Sequence changes in a minibinder against a bacterial transferase hexapeptide domain protein

The target is a bacterial transferase hexapeptide domain protein.

Target sequence: MGSIIKYKGKVPQVGKRVFIAEGACLVGDVSIGDDSSVFYNAVLRADLAEIKIGKRTNIQDNVSVHVSTGVGVNIGDEVTVGHGAVLHGCTIEDNVLVGMGAIIMDGALIMKNCIVGAGALVTAGKNFPENSLIVGSPAHIARTLTADEIKNVKIGVEHYLDAKDELLKDV

Starting binder sequence: GPREEVEETLRVVREAAERYLSPRRRREALEEIDRLEREVDVDDEESRERAFSGLSKIYLRIMFGM

Structure prediction before any mutation:
């Protein structure tokens, strides 16, 4: 089981049926909604501002989530954060797929139903409208996603819900 | 335009396959991506939507760590 660490009087708050994997580390002012998951070696460190994570959201292996003084992280519901992504001081709305290895910096806003491509660099303060395919370093909008693609993002969320429920059987 | 959208989507999924998959799984994914590229008619919206759907499913499998 991962580490839940108090920092300056604040203890991470973890909802119902949340899976926290071996090697994961949650520090300080973190809240995680029901049915979410934090996978192996992911680090959520809310020592300078809060980290809020919604429901049915998965934070995959080796993801780093950190904040700046006065600039927290807000991650909505049904978000998939791919392996090795770096989220720093950003806001990610519901049903977004953050591709593996993507970097999303302070003040950036990714609106609902987006896909952030693997390895993309979303620079500070950048805002992307809903239903966008976001790619590149620095990132730009490649196109609007189709309804079927948005549905496929939801299917990915369902797979992670099944996986975390299976892992919870042995906790 | 439509051609650029298809090309960029292919690039995104190829880059993910190359970056994250083991050699065998990578070859399998790239072969499927290549088939979708050969089959897409960039001037036909329904053909493009089928290609995008196939590509997003491959991308989802990569995100599962397969």
């Amino acid at each position: 089981m991962g580490s839940i660490i108090k920092y300056k009087g604040k203890v991470p708050q973890v909802g119902k049926r949340v899976f926290i994997a071996e090697g994961a580390c949650l520090v300080g002012d973190v809240s995680i909604g029901d049915d979410s998951s934090v996978f192996y070696n992911a680090v959520l460190r809310a020592d300078l501002a809060e980290i809020k994570i919604g429901k049915r959201t998965n934070i995959q292996d080796n993801v780093s989530v950190h904040v700046s003084t006065g600039v927290g992280v807000n991650i909505g519901d049904e978000v998939t954060v791919g392996h090795g992504a770096v989220l720093h001081g950003c806001t990610i709305e519901d049903n977004v797929l953050v591709g593996m290895g993507a970097i999303i910096m302070d003040g950036a806003l990714i609106m609902k139903n987006c896909i952030v491509g693997a390895g993309a660099l979303v620079t500070a303060g950048k805002n992307f409208p809903e239903n966008s395919l976001i790619v590149g370093s620095p990132a730009h909008i490649a196109r609007t996603l189709t309804a079927d693609e948005i549905k496929n993002v939801k299917i990915g969320v369902e797979h992670y819900l099944d996986a975390k429920d299976e892992l919870l059987k042995d906790v | 335009g439509p051609r650029e959208e298809v090309e960029e989507t292919l690039r995104v999924v190829r880059e993910a396959a190359e970056r994250y998959l083991s050699p065998r799984r990578r070859r399998e994914a790239l072969e499927e991506i290549d088939r979708l590229e050969r089959e897409v008619d960039v001037d036909d919206e329904e053909s493009r939507e089928r290609a995008f759907s196939g590509l997003s499913k491959i991308y989802l499998r990569i995100m599962f760590g397969m």

All structures and effects on binding described here are computed from predictions of the interface, and none is measured.

The first design makes three changes to the binder, Arg19Ile and Tyr20Phe in helix 1 and Phe52Glu in helix 3, and its evaluation suggests poorer binding to the target. The changes remove a positive charge and a hydroxyl from the first helix and replace an aromatic ring with an acid in the third. Neither this design nor the starting one can be placed reliably on the target, so contacts cannot explain the result. The starting sequence remains the baseline.

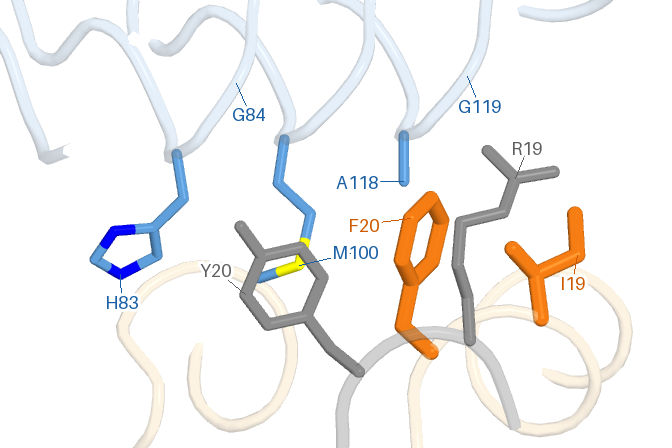
Binder changes Tyr20Phe and Arg19Ile are shown with target His83, Met100 and Ala118, with old side chains in gray, new ones in orange and target residues in blue. Each close-up shows one of several predicted models, with close polar atoms joined by dashes; the description keeps to bonds found in a majority of the models.

In a word, the prediction for Leu60Val with Ile62Gly, both in helix 3, is better. The binder now takes a defined position, in which Val60 rests against target Asn152 and Gly62 makes no consistent contact with the target. Both changes reduce side-chain bulk, which may let the helix settle against the surface, although their contributions cannot be separated. This design becomes the baseline.

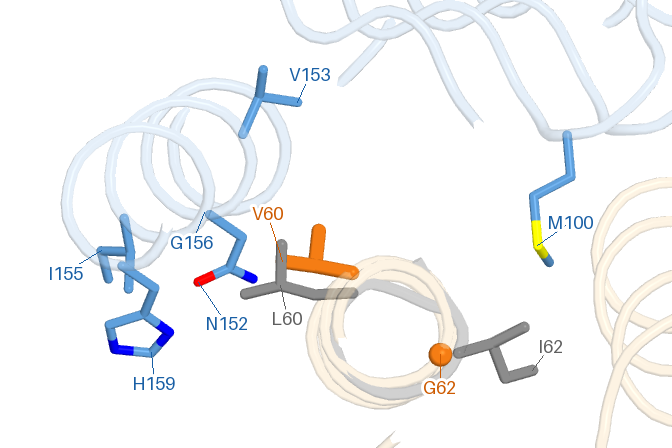
Binder changes Leu60Val and Ile62Gly are shown with target Met100, Asn152, Val153 and Gly156.

When it comes to Thr9Asp, Glu49Ser and Ser56Ala, predicted binding gets far worse. In the baseline, Thr9 in helix 1 forms a hydrogen bond with target Arg143. In helix 3, Ser56 lies against target Glu149 and hydrogen bonds to target Asn152, while Glu49 only grazes target Thr146. The new design has no reliable placement. Alanine lacks the serine hydroxyl, and aspartate, although opposite in charge to arginine, may not reproduce the fit of threonine. Either could contribute, and none of the three changes is kept.

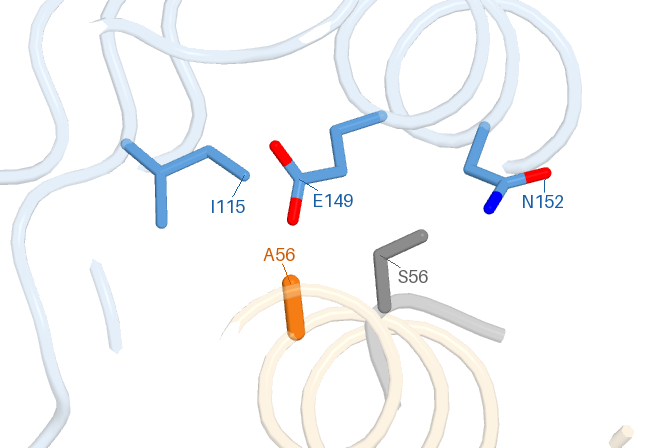
Binder change Ser56Ala is shown with target Ile115, Glu149 and Asn152.

For the design with Glu8Phe, Met63Lys and Phe64Met, binding is expected to deteriorate sharply. Glu8 in helix 1 of the baseline contacts target Val135 and Ala142 and hydrogen bonds to target His140. Near the end of helix 3, Met63 sits against target Gly82, Leu97 and Met100, with backbone hydrogen bonds to target His83 and Tyr160, and Phe64 covers target Gly156, His159 and Tyr160. After the changes, no well-defined complex emerges. Plausible causes include a lost polar contact, a lysine charge in a largely nonpolar patch and the removal of a flat ring. The baseline stands.

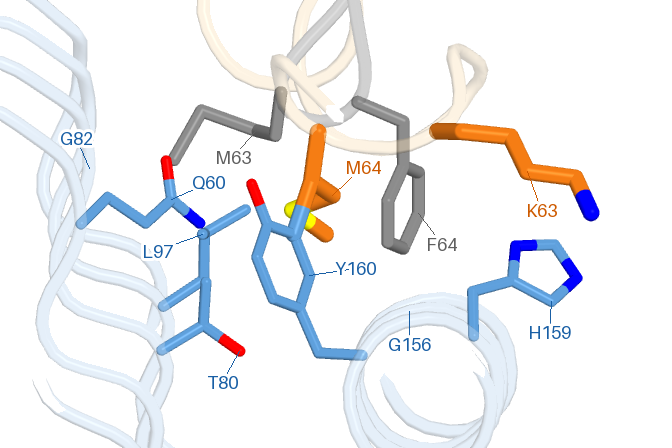
Binder changes Phe64Met and Met63Lys are shown with target Gly82, Leu97, Gly156, His159 and Tyr160.

The design carrying Thr9Tyr, Phe52Gln and Tyr59Leu loses much of its predicted affinity. Tyr59 in helix 3 of the baseline lies on target Leu97, Gly99 and Ala118 and hydrogen bonds to the target backbone at Val116 and Ala118. Phe52 leans on target Arg143 and Glu149, and Thr9 bonds to the same arginine. The changes take two aromatic rings from helix 3 and put a bulky one in place of a small polar residue in helix 1. The binder's position becomes uncertain, no single change can be blamed, and all three are dropped.

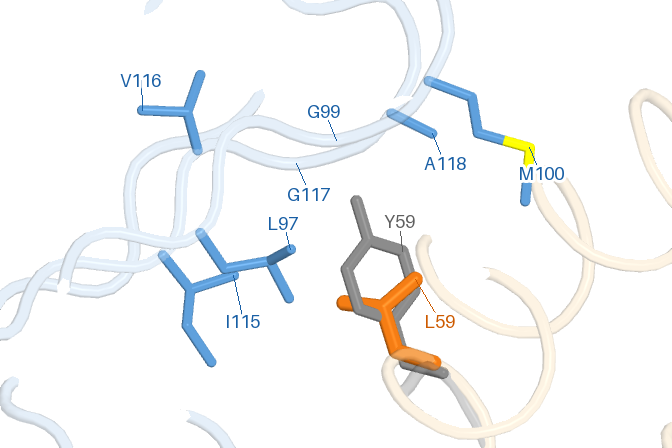
Binder change Tyr59Leu is shown with target Leu97, Gly99, Val116 and Ala118.

Evaluating Glu8Asn alone suggests much poorer binding. The baseline glutamate reaches across target Val135 and Ala142 to bond with His140, whereas the asparagine design finds no dependable position. Asparagine can form hydrogen bonds, but it is one carbon shorter and uncharged, so reach, charge or both appear to matter. Glu8 is retained.

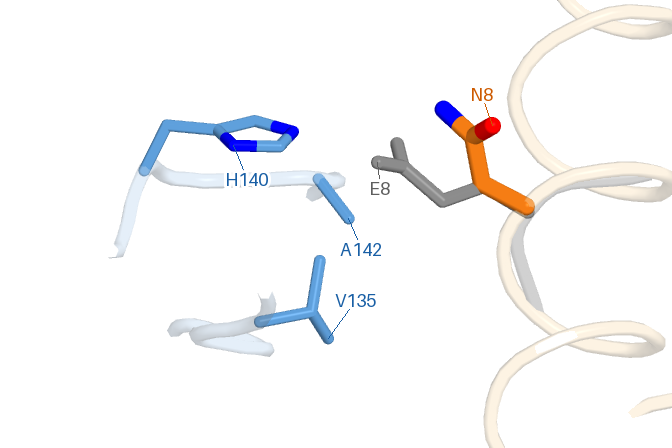
Binder change Glu8Asn is overlaid on the baseline pose beside target Val135, His140 and Ala142.

The short verdict on Glu8Lys with Tyr20Glu is far worse predicted binding. Lysine reverses the charge next to target His140, and glutamate puts an acid where the ring of Tyr20, also in helix 1, rests on target Met100 and Ala118. The complex is no longer well defined. Losing Glu8 may be sufficient, given the preceding design, so the cost of Tyr20Glu is unknown, although a charge seems ill suited to those nonpolar partners. Neither change is kept.

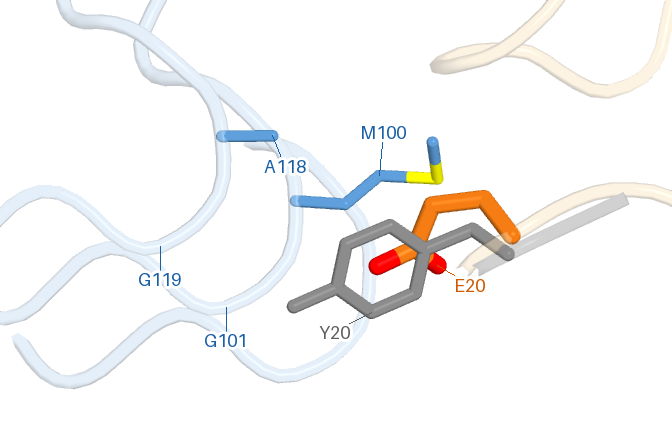
Binder change Tyr20Glu is overlaid on the baseline pose beside target Met100, Gly101, Ala118 and Gly119.

With Tyr59Phe, modelled binding gets far worse. Phenylalanine retains the ring that lies on target Leu97, Gly99 and Ala118 and lacks only the hydroxyl, yet the binder can no longer be placed with confidence. The likely explanation is that the hydrogen bonds to the target backbone at Val116 and Ala118 anchor the helix in a way that nonpolar contact alone cannot. Tyr59 stays in the baseline.

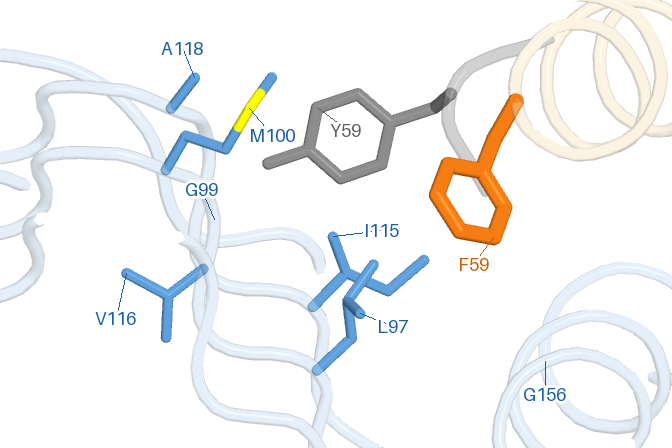
Binder change Tyr59Phe is overlaid on the baseline pose beside target Leu97, Gly99, Val116 and Ala118.

For the Met63His design, the prediction is that binding improves. Histidine keeps the methionine's contacts with target Leu97 and Met100, touches Gly99 in place of Gly82, and adds a hydrogen bond to the backbone of target Met100. Its own backbone still bonds to target Tyr160 and now pairs with Gln60 instead of His83. The imidazole ring probably suits this loop because it offers both a flat packing surface and a polar nitrogen for the exposed main chain. Met63His joins the baseline.

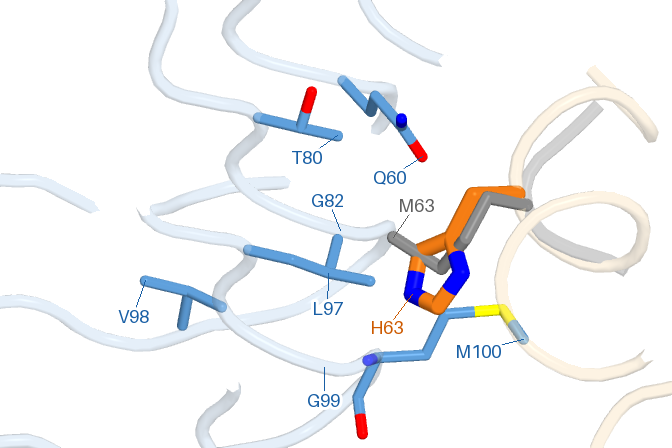
Binder change Met63His is shown with target Gln60, Gly82, Leu97, Gly99 and Met100.

The design with Val12Ile and Phe64Val loses a great deal of computed affinity. Both positions keep their partners, with Ile12 in helix 1 on target Val135 and Val64 on target Gly156, His159 and Tyr160. Elsewhere, binder Tyr20 loses a hydrogen bond to the backbone of target Met100. Valine may cover the surface over the glycine less fully than a ring does, or the larger isoleucine may displace helix 1, but the contacts do not distinguish these possibilities. The baseline is unchanged.

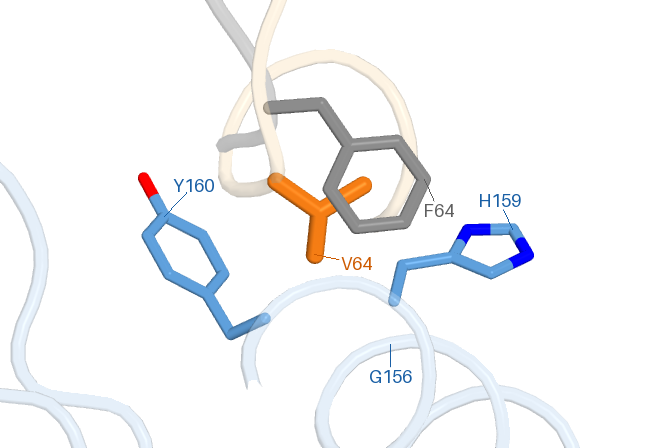
Binder change Phe64Val is shown with target Gly156, His159 and Tyr160.

Modelling Glu49Gln, Ser56Thr and Lys57Arg together, all in helix 3, suggests better binding. Thr56 stays against target Glu149 and now hydrogen bonds to it, whereas serine bonded to target Asn152. Gln49, like the glutamate before it, only brushes target Thr146. Arg57 has less contact with target Asn152 than lysine had, and binder Phe64 loses its contact with target Tyr160. The gain may reflect a closer fit of threonine, which keeps a hydroxyl and adds a methyl group, or the removal of a negative charge near the acidic target residues Asp148 and Glu149. No change is isolated, and all three enter the baseline.

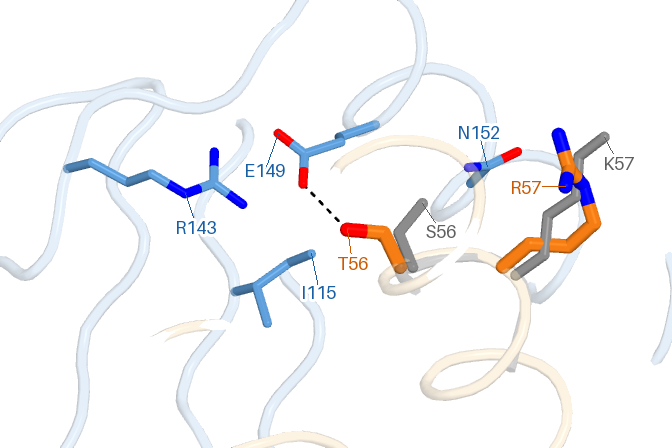
Binder changes Ser56Thr and Lys57Arg are shown with target Ile115, Arg143, Glu149 and Asn152.

Summed up briefly, the predicted outcome of Glu8Asp is far worse. Aspartate still touches target Ala142 but loses both the contact with Val135 and the hydrogen bond to His140. Because the charge is preserved, this result and that of Glu8Asn together point to side-chain length as a requirement here. The baseline keeps glutamate.

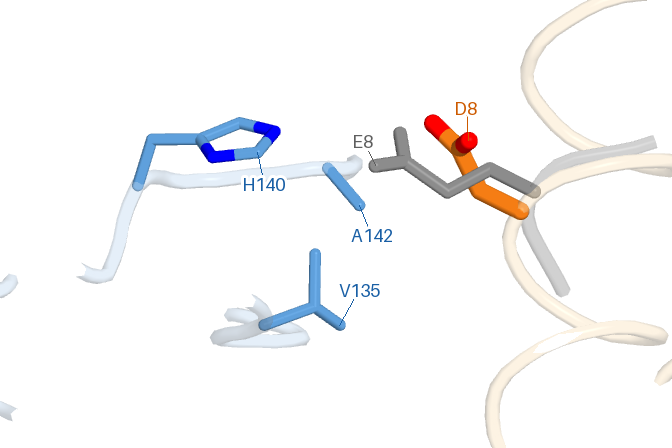
Binder change Glu8Asp is shown with target Val135, His140 and Ala142.

As for Thr9Val with Phe52Met, expected binding gets much worse. Both baseline residues engage target Arg143, Thr9 through a hydrogen bond and Phe52 through packing that extends to target Glu149. Valine has the shape of threonine without its hydroxyl, and methionine lacks the aromatic face that can lie against an arginine. The design has no settled position on the target, possibly because its hold on Arg143 weakens at one or both points. Both changes are discarded.

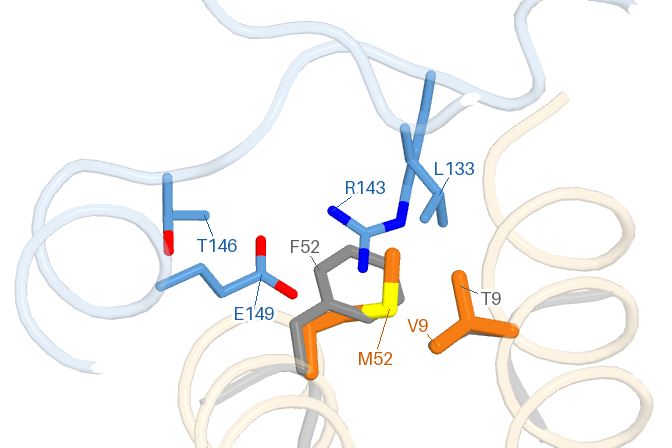
Binder changes Phe52Met and Thr9Val are overlaid on the baseline pose beside target Leu133, Arg143, Thr146 and Glu149.

For the His63Glu design, binding is predicted to deteriorate greatly. Glutamate preserves the contacts with target Leu97, Gly99 and Met100, including the bond to the Met100 backbone, but its own backbone no longer bonds to target Gln60 and Tyr160. The effect spreads along helix 3: Tyr59 loses its bond to target Val116, Phe52 leaves target Glu149, and Ser53 exchanges target Asn152 for Asp148. Phe64 gains contacts with target Thr80 and Tyr160, apparently without compensating. A carboxylate is probably costly to bury in this patch and may shift the helix, so His63 remains.

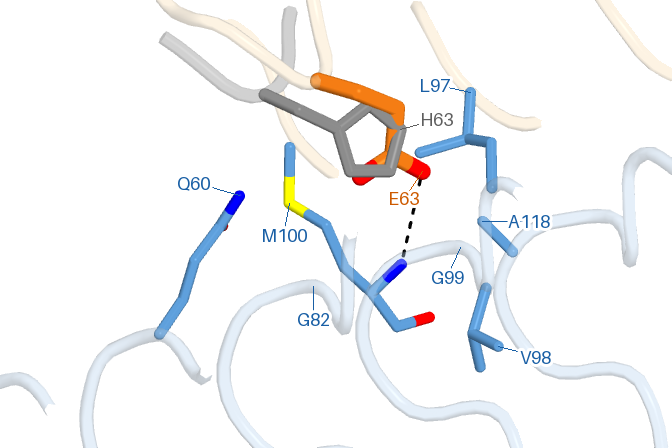
Binder change His63Glu is shown with target Gln60, Leu97, Gly99 and Met100.

The design combining Val12Tyr and Val60Met loses predicted affinity by a wide margin. Each larger side chain reaches more of the target: Tyr12 adds target Gly117 and Leu133 to Val135, and Met60 moves from target Asn152 to Leu97 and Val153. However, Tyr59 loses target Ile115, Phe52 slides from target Glu149 to Thr146, Ser53 switches from target Asn152 to Asp148, and Phe64 picks up target Thr80. The pattern resembles that of His63Glu and suggests that added bulk pushes the binder out of its preferred position. Both valines are retained.

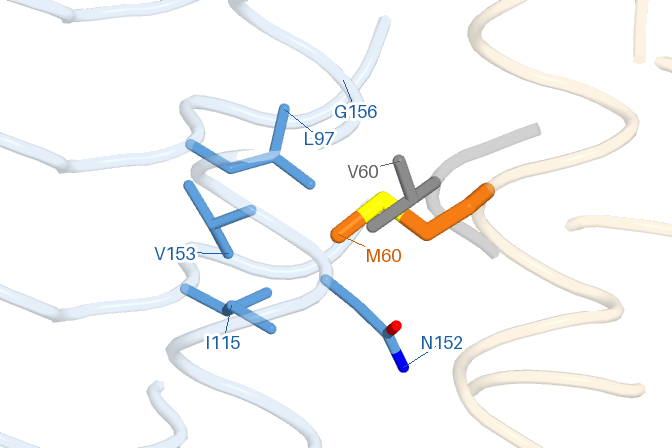
Binder change Val60Met is shown with target Leu97, Ile115, Asn152 and Val153.

Evaluation of Glu5Asp in helix 1 suggests much poorer binding. Both glutamate and aspartate lie against target Arg143, so the contacts do not explain the loss. The shorter side chain may position its charge less well, and aspartate is generally less favorable in a helix. The change is not kept.

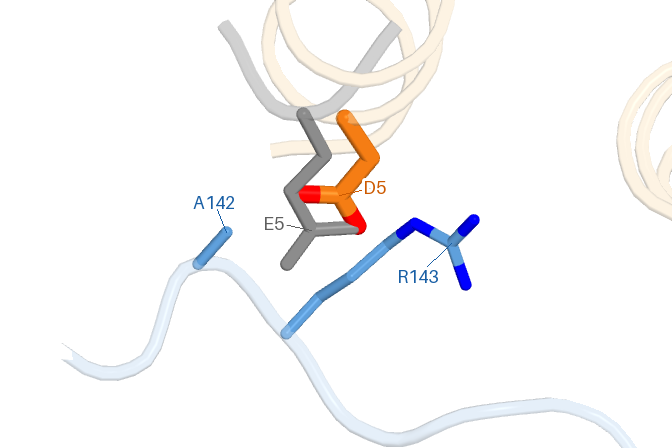
Binder change Glu5Asp is shown with target Ala142 and Arg143.

The best design overall carries Glu49Gln, Ser56Thr, Lys57Arg, Leu60Val, Ile62Gly and Met63His. It is predicted to bind far better than the starting sequence, and its interface is modelled with confidence.

Final binder sequence: GPREEVEETLRVVREAAERYLSPRRRREALEEIDRLEREVDVDDEESRQRAFSGLTRIYVRGHFGM

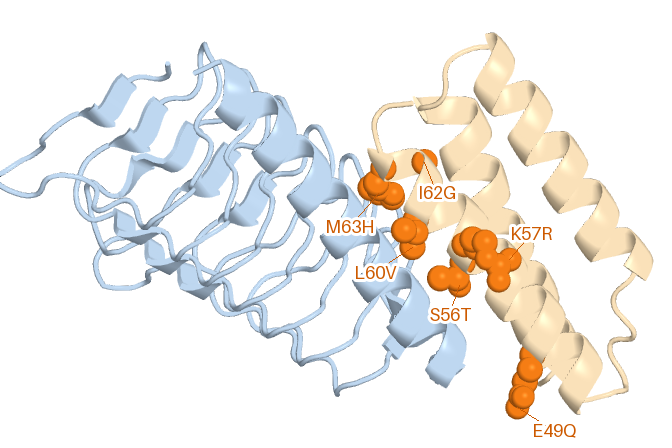
The final complex is shown with the target in pale blue, the binder in pale orange and the side chains that differ from the start as orange spheres.

The predictions favor a binder that engages this target through helices 1 and 3. On helix 3, they favor rings that both pack and hydrogen bond to the backbone of the target's loops: tyrosine at position 59, for target Val116 and Ala118, and histidine at 63, for target Met100. On helix 1, they favor the full length of glutamate at position 8, reaching target Val135 and His140, and at position 5, beside target Arg143. Each of these four preferences is supported by a single change.

The other preferences come from combined changes and are less certain. They are threonine at binder position 9 and phenylalanine at 52 around target Arg143, threonine at 56 against target Glu149, tyrosine at 20 on target Met100 and Ala118, phenylalanine at 64 over target Gly156 and His159, and compact valines at 12 and 60. The predictions disfavor shortening the glutamate at 5 or 8, removing the Tyr59 hydroxyl, placing an acid (and possibly any charge) at 63, and enlarging positions 12 and 60 together, even when the larger residues touch more of the target.